Student: The target is an LprI N-terminal domain-containing protein from Candidatus Venteria ishoeyi: MTSLVFISTFVLCCQSEVMAGTKPSAVKSKMESCADAVENLEEASDDFLDTVNRVKATIDQPVDEQAELSNKQWQKLITKPRSEAWRKEKDELKAAVKAYQTNCKGITKAIKNMEKPAE

The starting design is a 71-residue minibinder: MSLIDIIIDELFEVRILFRRLRSLKKEGPSSSDIIRIMVEIGSKMPDILEDTDKAQNKLDGKFDKDDKDKN

Structure prediction before any mutation:
Amino acid sequence: MTSLVFISTFVLCCQSEVMAGTKPSAVKSKMESCADAVENLEEASDDFLDTVNRVKATIDQPVDEQAELSNKQWQKLITKPRSEAWRKEKDELKAAVKAYQTNCKGITKAIKNMEKPAE
Amino acid sequence: MSLIDIIIDELFEVRILFRRLRSLKKEGPSSSDIIRIMVEIGSKMPDILEDTDKAQNKLDGKFDKDDKDKN
Repeated sequence: MTSLVFISTFVLCCQSEVMAGTKPSAVKSKMESCADAVENLEEASDDFLDTVNRVKATIDQPVDEQAELSNKQWQKLITKPRSEAWRKEKDELKAAVKAYQTNCKGITKAIKNMEKPAE
Repeated sequence: MSLIDIIIDELFEVRILFRRLRSLKKEGPSSSDIIRIMVEIGSKMPDILEDTDKAQNKLDGKFDKDDKDKN
């Protein structure tokens, strides 16, 4: 995974399309922040997908293997670790979504302007 | 289809959208394609987060009742 290549290509693409009518230094800084937010959101989404798959696998586990565990053993070994990982990674995903919306705001504004009849 | 299965499908769709973003660097990028993919990702994520909240509530209720709550 080559994040430097993605960030460079993303910045160059968006600079050429967004720079019409905006200051170059402000555009570059905003695109770099957005590219970072894109990369961070991808990572958070992938990490959470892995955790959701682990949760599903544990729920699908055969019941007779866990029939011998006490309620405290079951919570400590199965439910609590899974709930904690899910909560932590959900919070991280939520923060990454917020950063994406915030740091890529100029790009979403550009889309709204493209939808207007300019010609 | 269970709520967890729905969440898996939604997150996989987002992974595919990110792959499309990465592949655009090879073809000489079009800003309108990049922007469309970014808008689609941004619109899907709030719904995914809401689904995960619902799924977590169902899981907590199922395991917490067996676990330690005495009402």

How does it sit?

Tutor: Every structure and binding outcome here comes from computation, not measurement. The binder's first helix lays Ile8, Leu11 and Phe18 along the target from Val38 to Lys56. Its second helix runs across target Ile111, Tyr100, Lys90 and Trp86, and the turn between them meets the target's N-terminal segment.

Student: Binder Leu21 touches target Phe6, Ile34 touches Phe10 and Cys13, and Gln56 hydrogen-bonds to Trp86. Could p.Leu21Glu, p.Ile34Leu and p.Gln56Lys give a tighter hold?

Tutor: No, the predicted hold is looser. Glu21 sits near target Glu42, Leu34 moves to Phe6, and Lys56 touches Trp86 without the hydrogen bond. Repulsion between the glutamates may contribute. The start remains our reference, the best design so far.

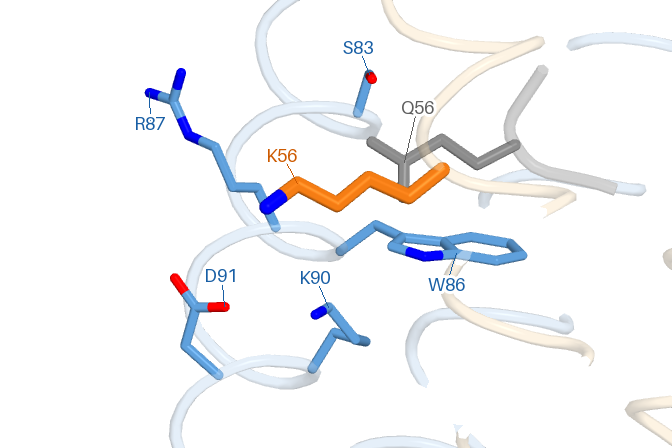
The p.Gln56Lys change near target Trp86, Arg87 and Lys90, with the old side chain gray, the new orange and target residues blue. Each close-up shows one of several predicted models, with close polar atoms joined by dashes; a bond that most other predictions lack is treated as absent in the text.

Student: Binder Ile4 and Ile8 both touch target Lys56, and Ile8 also meets Leu49 and Val52. True or false: p.Ile4Thr with p.Ile8Glu strengthens binding.

Tutor: False; predicted binding is essentially unchanged. Thr4 hydrogen-bonds to target Asp60, and Glu8 forms a salt bridge with Lys56, perhaps offsetting lost packing against Val52.

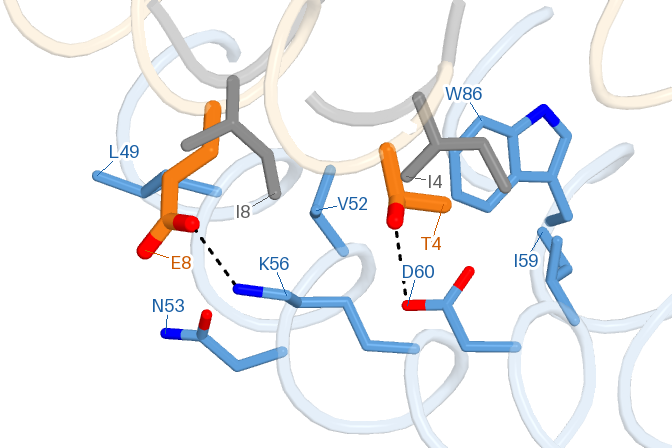
The p.Ile8Glu and p.Ile4Thr changes near target Leu49, Lys56 and Asp60.

Student: Binder Leu21 rests on target Phe6, Thr52 on Phe48 and Lys90, and Phe63 on Thr79. Is the p.Leu21Trp, p.Thr52Phe and p.Phe63Ser variant tighter or looser than the reference?

Tutor: Far looser, as modelled. Trp21 meets target Val38 and Glu39, Phe52 adds Trp86 and Glu89, and Ser63 has no lasting partner. The large rings may disturb the fit, though no change is isolated.

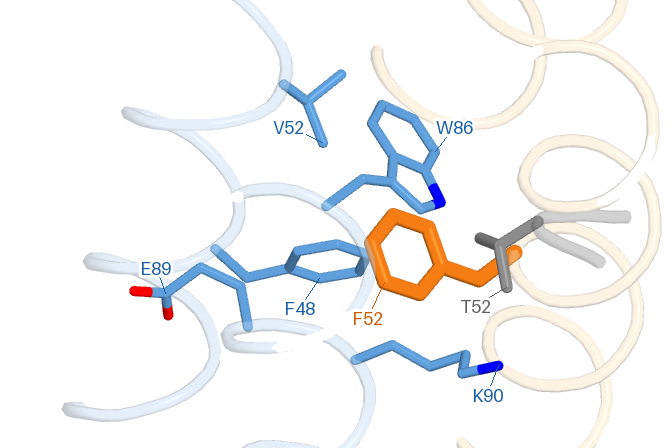
The p.Thr52Phe change near target Phe48, Trp86 and Lys90.

Student: Binder Ile4 touches target Lys56, while Ser31 meets Cys13 and Glu17. Could p.Ile4Thr with p.Ser31Tyr tighten the hold?

Tutor: No, the computed hold stays similar. Thr4 keeps its partner, and Tyr31 additionally reaches target Cys14, Ile111, Met114 and Glu115. The contacts do not explain why this brings no gain.

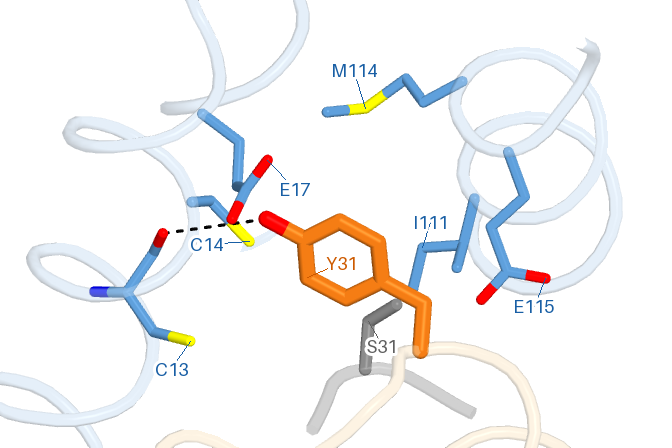
The p.Ser31Tyr change near target Cys13, Glu17 and Glu115.

Student: In the second helix, Ile34 touches target Phe10 and Cys13, Leu49 touches Leu93, Lys94 and Val97, and Thr52 touches Phe48 and Lys90. True or false: p.Ile34Leu, p.Leu49Gln and p.Thr52Ile strengthen binding.

Tutor: False; expected binding is about the same. Leu34 keeps only target Phe10 and Gln49 only Lys94, while Ile52 adds Trp86. Gains and losses may cancel.

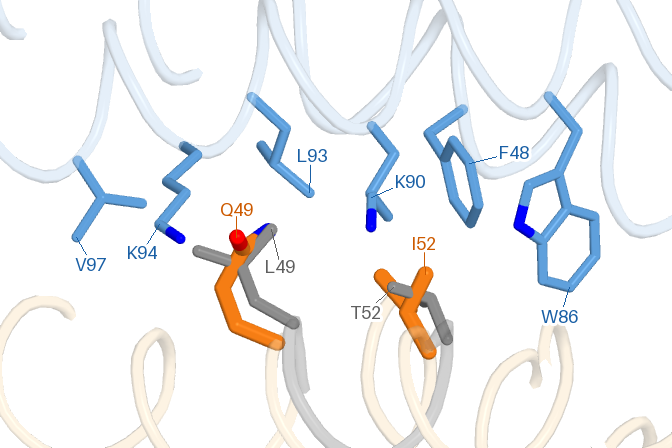
The p.Thr52Ile and p.Leu49Gln changes near target Phe48, Trp86 and Lys94.

Student: Binder Leu11 lies against target Phe48 and Leu49, Lys25 against Val5 and Thr9, and Asp53 pairs with Lys90. Do p.Leu11Lys, p.Lys25Leu and p.Asp53Leu make a tighter or looser binder?

Tutor: Far looser, by prediction, and the binder cannot be placed reliably. Plausible causes are forcing a charge onto a hydrophobic patch at position 11 and removing the salt bridge at 53.

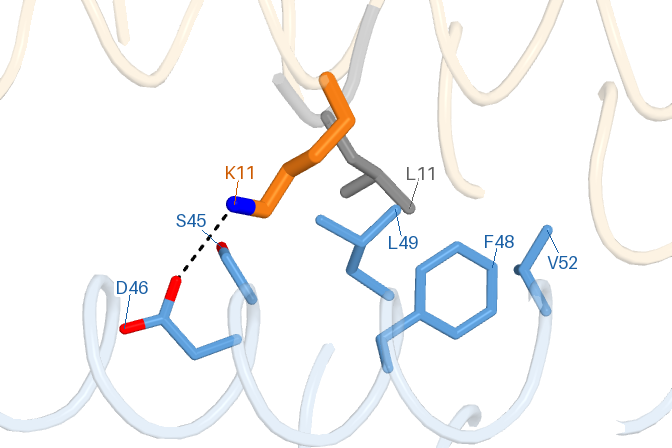
The p.Leu11Lys change, shown with target Phe48, Leu49 and Val52.

Student: Binder Leu49 covers target Leu93, Lys94 and Val97, while Asp67, in the third helix, has no regular partner. Could p.Leu49Trp with p.Asp67Glu tighten the hold?

Tutor: No, the modelled hold loosens. Trp49 loses target Leu93, and Glu67 only grazes Lys80. Binder Ile41 and Met45 also lose contacts, suggesting tryptophan is too bulky here.

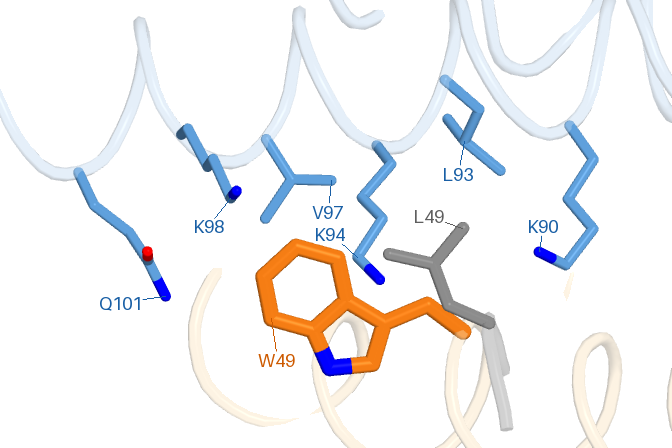
The p.Leu49Trp change near target Leu93, Lys94 and Val97.

Student: At the first helix's end, Lys25 touches target Val5 and Thr9, and binder Lys26 has no settled contact. True or false: p.Lys25Leu with p.Lys26Arg strengthens binding.

Tutor: True, predicted binding improves, and this becomes the reference. The binder shifts, setting Leu25 against target Met31, Cys34 and Ala35. Arg26 forms salt bridges with target Asp36 and Glu39, and binder Arg19 with Glu42. Nonpolar packing beside matched charges probably helps, though the two changes cannot be separated.

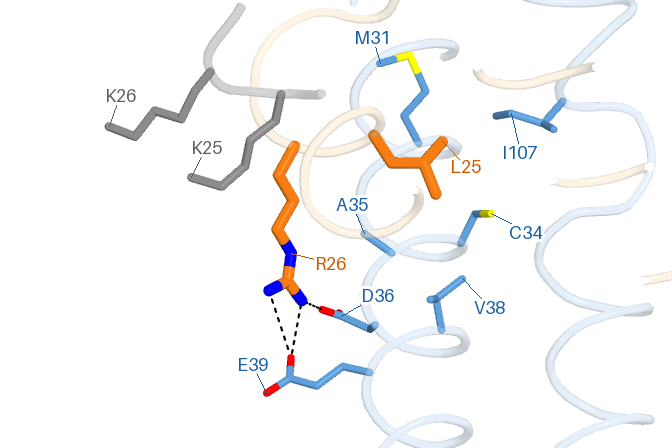
The p.Lys25Leu and p.Lys26Arg changes near target Ala35, Asp36 and Glu39, with the old binder overlaid on the new pose.

Student: Binder Thr52 contacts target Phe48, Trp86 and Lys90, and loop residue Lys62 brushes Gln75. Is p.Thr52Met with p.Lys62Thr tighter or looser than this reference?

Tutor: Neither; computed affinity roughly matches it. Met52 reaches target Leu93 as binder Leu49 loses it, perhaps an even trade. Thr62 only skims the target.

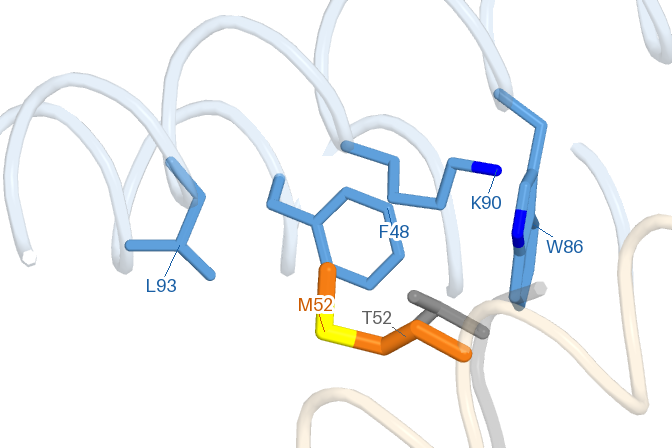
The p.Thr52Met change near target Phe48, Lys90 and Leu93.

Student: In that loop, Phe63 touches target Gln75 and Thr79, while binder Asp64 and Asp66 lack stable partners. Could p.Phe63Pro, p.Asp64Ser and p.Asp66Trp give a tighter hold?

Tutor: Yes, a tighter hold is predicted, and all three join the reference. None of the new residues keeps contact with the target, so the cause is unclear. Elsewhere, binder Arg26 gains a salt bridge to target Glu32, and Leu59 reaches Arg82.

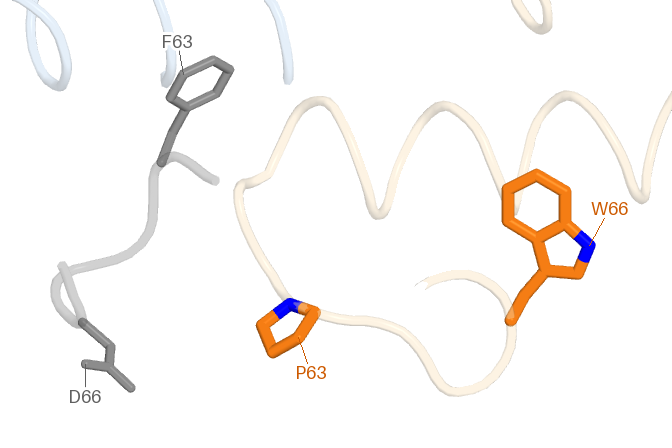
The p.Phe63Pro and p.Asp66Trp changes, with the old binder overlaid on the new pose.

Student: Binder Ile7 now touches target Trp86, Met38 touches Ile107, and Thr52 rests on Phe48 and Lys90. True or false: p.Ile7Val, p.Met38Tyr and p.Thr52Glu strengthen binding.

Tutor: False; predicted binding weakens. Tyr38 adds target Tyr100 and Cys104, but Val7 hardly reaches the target, and Glu52 puts a charge against Phe48. Either could outweigh the added packing.

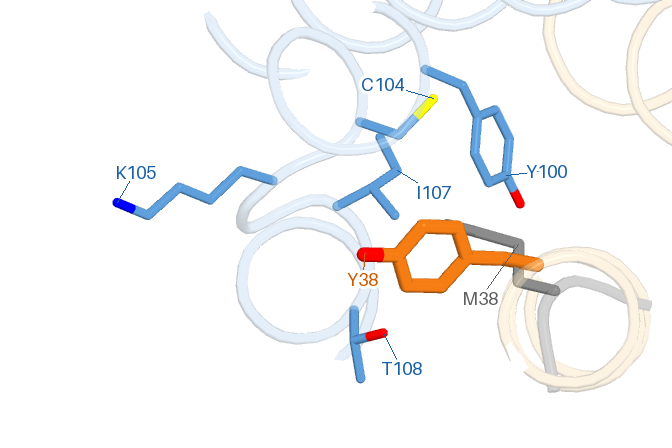
The p.Met38Tyr change near target Tyr100, Cys104 and Ile107.

Student: Binder Leu25 sits on target Cys34 and Ala35, Ala55 sits on Trp86, and Gln56 hydrogen-bonds to Ser83 and Lys90. Is the p.Leu25Val, p.Ala55Trp and p.Gln56Asp variant tighter or looser?

Tutor: Looser, as computed. Trp55 adds target Val55 and Ile59, and Asp56 pairs with Lys90. However, the binder shifts, Val25 moves to target Phe6, Thr9 and Phe10, and binder Arg19 loses its salt bridge. Unseating the first helix may be the cost.

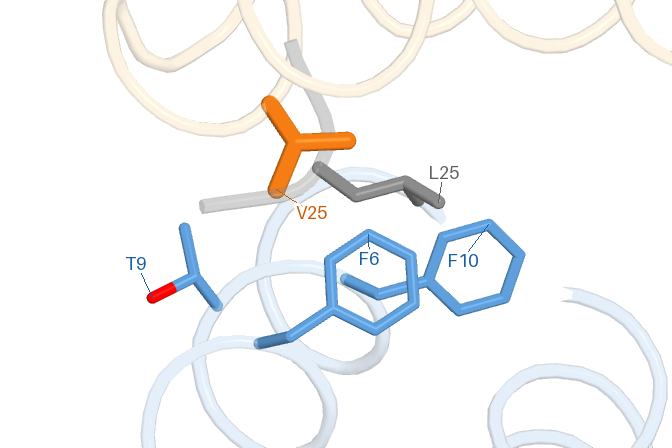
The p.Leu25Val change near target Phe6, Thr9 and Phe10, with the old binder overlaid on the new pose.

Student: Binder Ile4 touches target Lys56, while Ser31 touches Ile111 and hydrogen-bonds to Glu115. Could p.Ile4Trp with p.Ser31Arg tighten the hold?

Tutor: No, the expected hold stays similar. Trp4 adds target Val55, Ile59 and Trp86, while Arg31 gains Met114 but drops the hydrogen bonds. These helix ends may simply be tolerant.

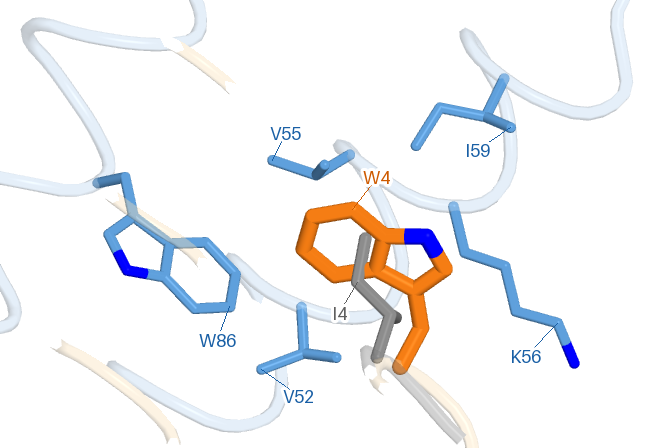
The p.Ile4Trp change near target Val55, Lys56 and Trp86.

Student: Binder Arg19 pairs with target Glu42, Arg26 with Glu32, Asp36 and Glu39, and Gln56 bonds to Ser83 and Lys90. True or false: p.Arg19Asn, p.Arg26His and p.Gln56Tyr strengthen binding.

Tutor: False; modelled binding gets weaker. The binder moves, Asn19 scarcely reaches target Glu42, His26 disengages, and Tyr56 packs without hydrogen bonds. Losing positive charge opposite the acidic stretch probably matters.

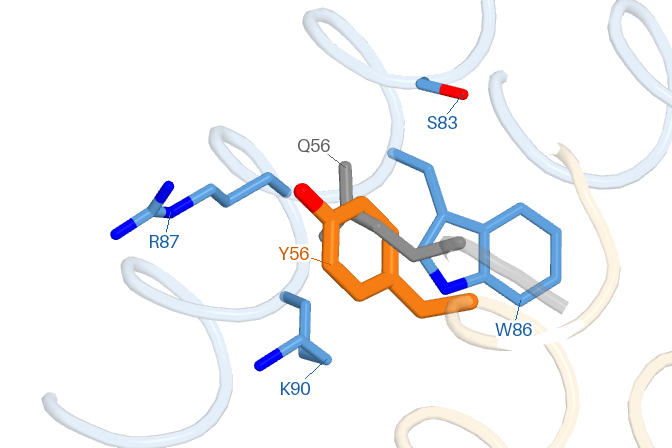
The p.Gln56Tyr change near target Ser83, Trp86 and Arg87.

Student: Binder Arg15 pairs with target Asp46, Phe18 covers Leu41, Glu42 and Ser45, and Ile35 meets Thr108 and Lys112. Is the p.Arg15Lys, p.Phe18Val and p.Ile35Phe variant tighter or looser?

Tutor: Neither; predicted affinity stays near the reference. Lys15 preserves the salt bridge, Val18 touches target Val38, Leu41 and Glu42, and Phe35 keeps Thr108. Retaining each position's chemical character seems enough.

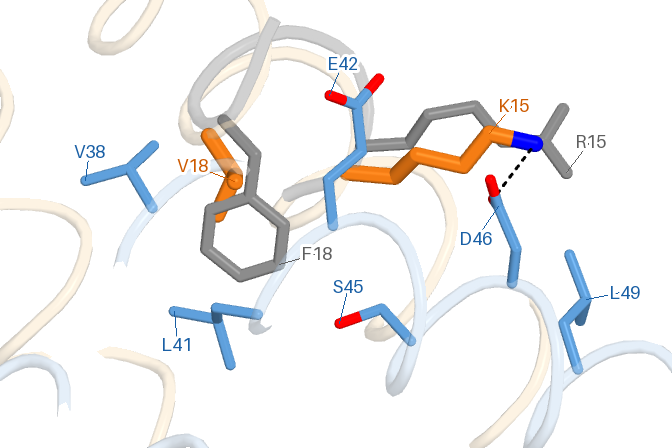
The p.Phe18Val and p.Arg15Lys changes near target Leu41, Glu42 and Asp46.

Student: Binder Ile4 meets target Lys56, Met38 meets Ile107, and Leu59 meets Val55, Arg82 and Trp86. Could p.Ile4Glu, p.Met38Arg and p.Leu59Met tighten the hold?

Tutor: No, the computed hold is similar. Glu4 adds target Val52, Arg38 hydrogen-bonds to Tyr100 and the Cys104 backbone, and Met59 trades Val55 for Ser83. These flexible chains probably preserve enough packing.

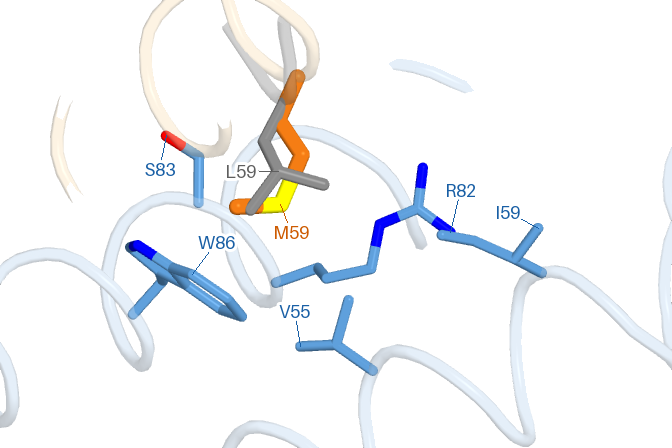
The p.Leu59Met change near target Arg82, Ser83 and Trp86.

Student: Binder Ile35 touches target Thr108 and Lys112, and Met45 grazes Val97. True or false: p.Ile35Lys with p.Met45Glu strengthens binding.

Tutor: False; predicted binding is essentially unchanged. Lys35 keeps target Thr108, while Glu45 rests on Val97 and hydrogen-bonds to Gln101. Both sites may be exposed enough to accept charge.

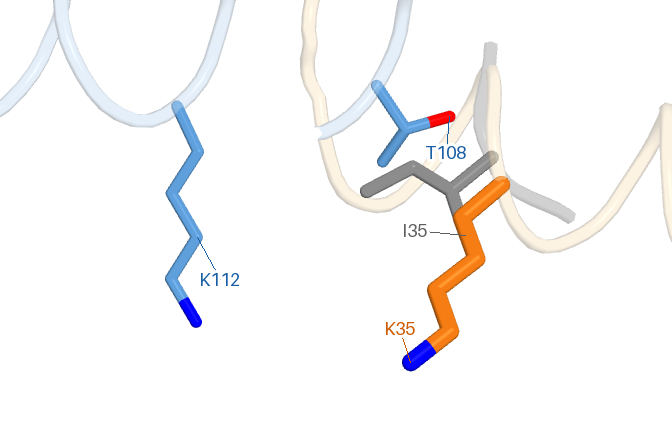
The p.Ile35Lys change near target Thr108 and Lys112.

Student: Binder Ile7 contacts target Trp86, Phe18 contacts Leu41, Glu42 and Ser45, and Met38 contacts Ile107. Is the p.Ile7Glu, p.Phe18Glu and p.Met38Leu variant tighter or looser?

Tutor: Far looser, by prediction. Glu7 loses contact, and Leu38 moves to target Tyr100 and Cys104. Glu18 hydrogen-bonds to target Ser45 but lies against Leu41 and Glu42, and binder Asp5 loses its salt bridge. Lost hydrophobic packing and repulsion between acids are likely contributors.

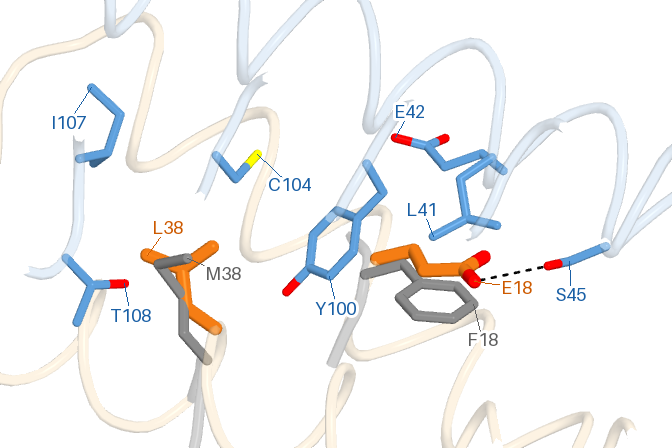
The p.Phe18Glu and p.Met38Leu changes near target Leu41, Glu42 and Tyr100.

Student: Which design comes out best?

Tutor: The predictions favor the one carrying p.Lys25Leu, p.Lys26Arg, p.Phe63Pro, p.Asp64Ser and p.Asp66Trp: MSLIDIIIDELFEVRILFRRLRSLLREGPSSSDIIRIMVEIGSKMPDILEDTDKAQNKLDGKPSKWDKDKN

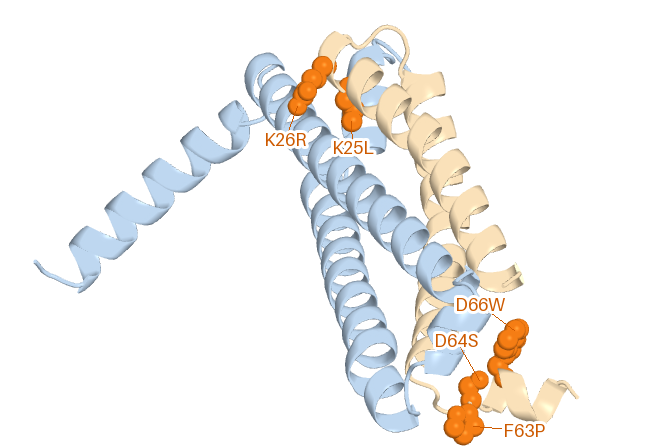
The final complex, with the target pale blue, the binder pale orange and side chains that differ from the start as orange spheres.

Student: So what does this target want from a binder?

Tutor: The predictions favor two helices with nonpolar contacts bordered by complementary charges. On the first, that means hydrophobic side chains at binder positions 7, 11, 18 and 25, facing target Trp86, Phe48, Leu41 and Ala35 respectively. Positive residues at 15, 19 and 26 meet the target's acidic stretch from Glu32 to Asp46.

On the second helix, they favor moderately sized, uncharged residues at 49 and 52, and leucine or methionine at 59. The best design also keeps binder Asp53 and Asp60 opposite target Lys90 and Arg87, and the hydrogen bonds of Gln56. Every variant replacing that glutamine fares worse, though always alongside other changes. Binder positions 4, 31 and 35 appear permissive.

Because the changes come in groups, these rules are inferences. They suggest avoiding charge at binder positions 7, 11 and 18, large rings at 49 and 52, and the loss of the arginines facing the target's acids.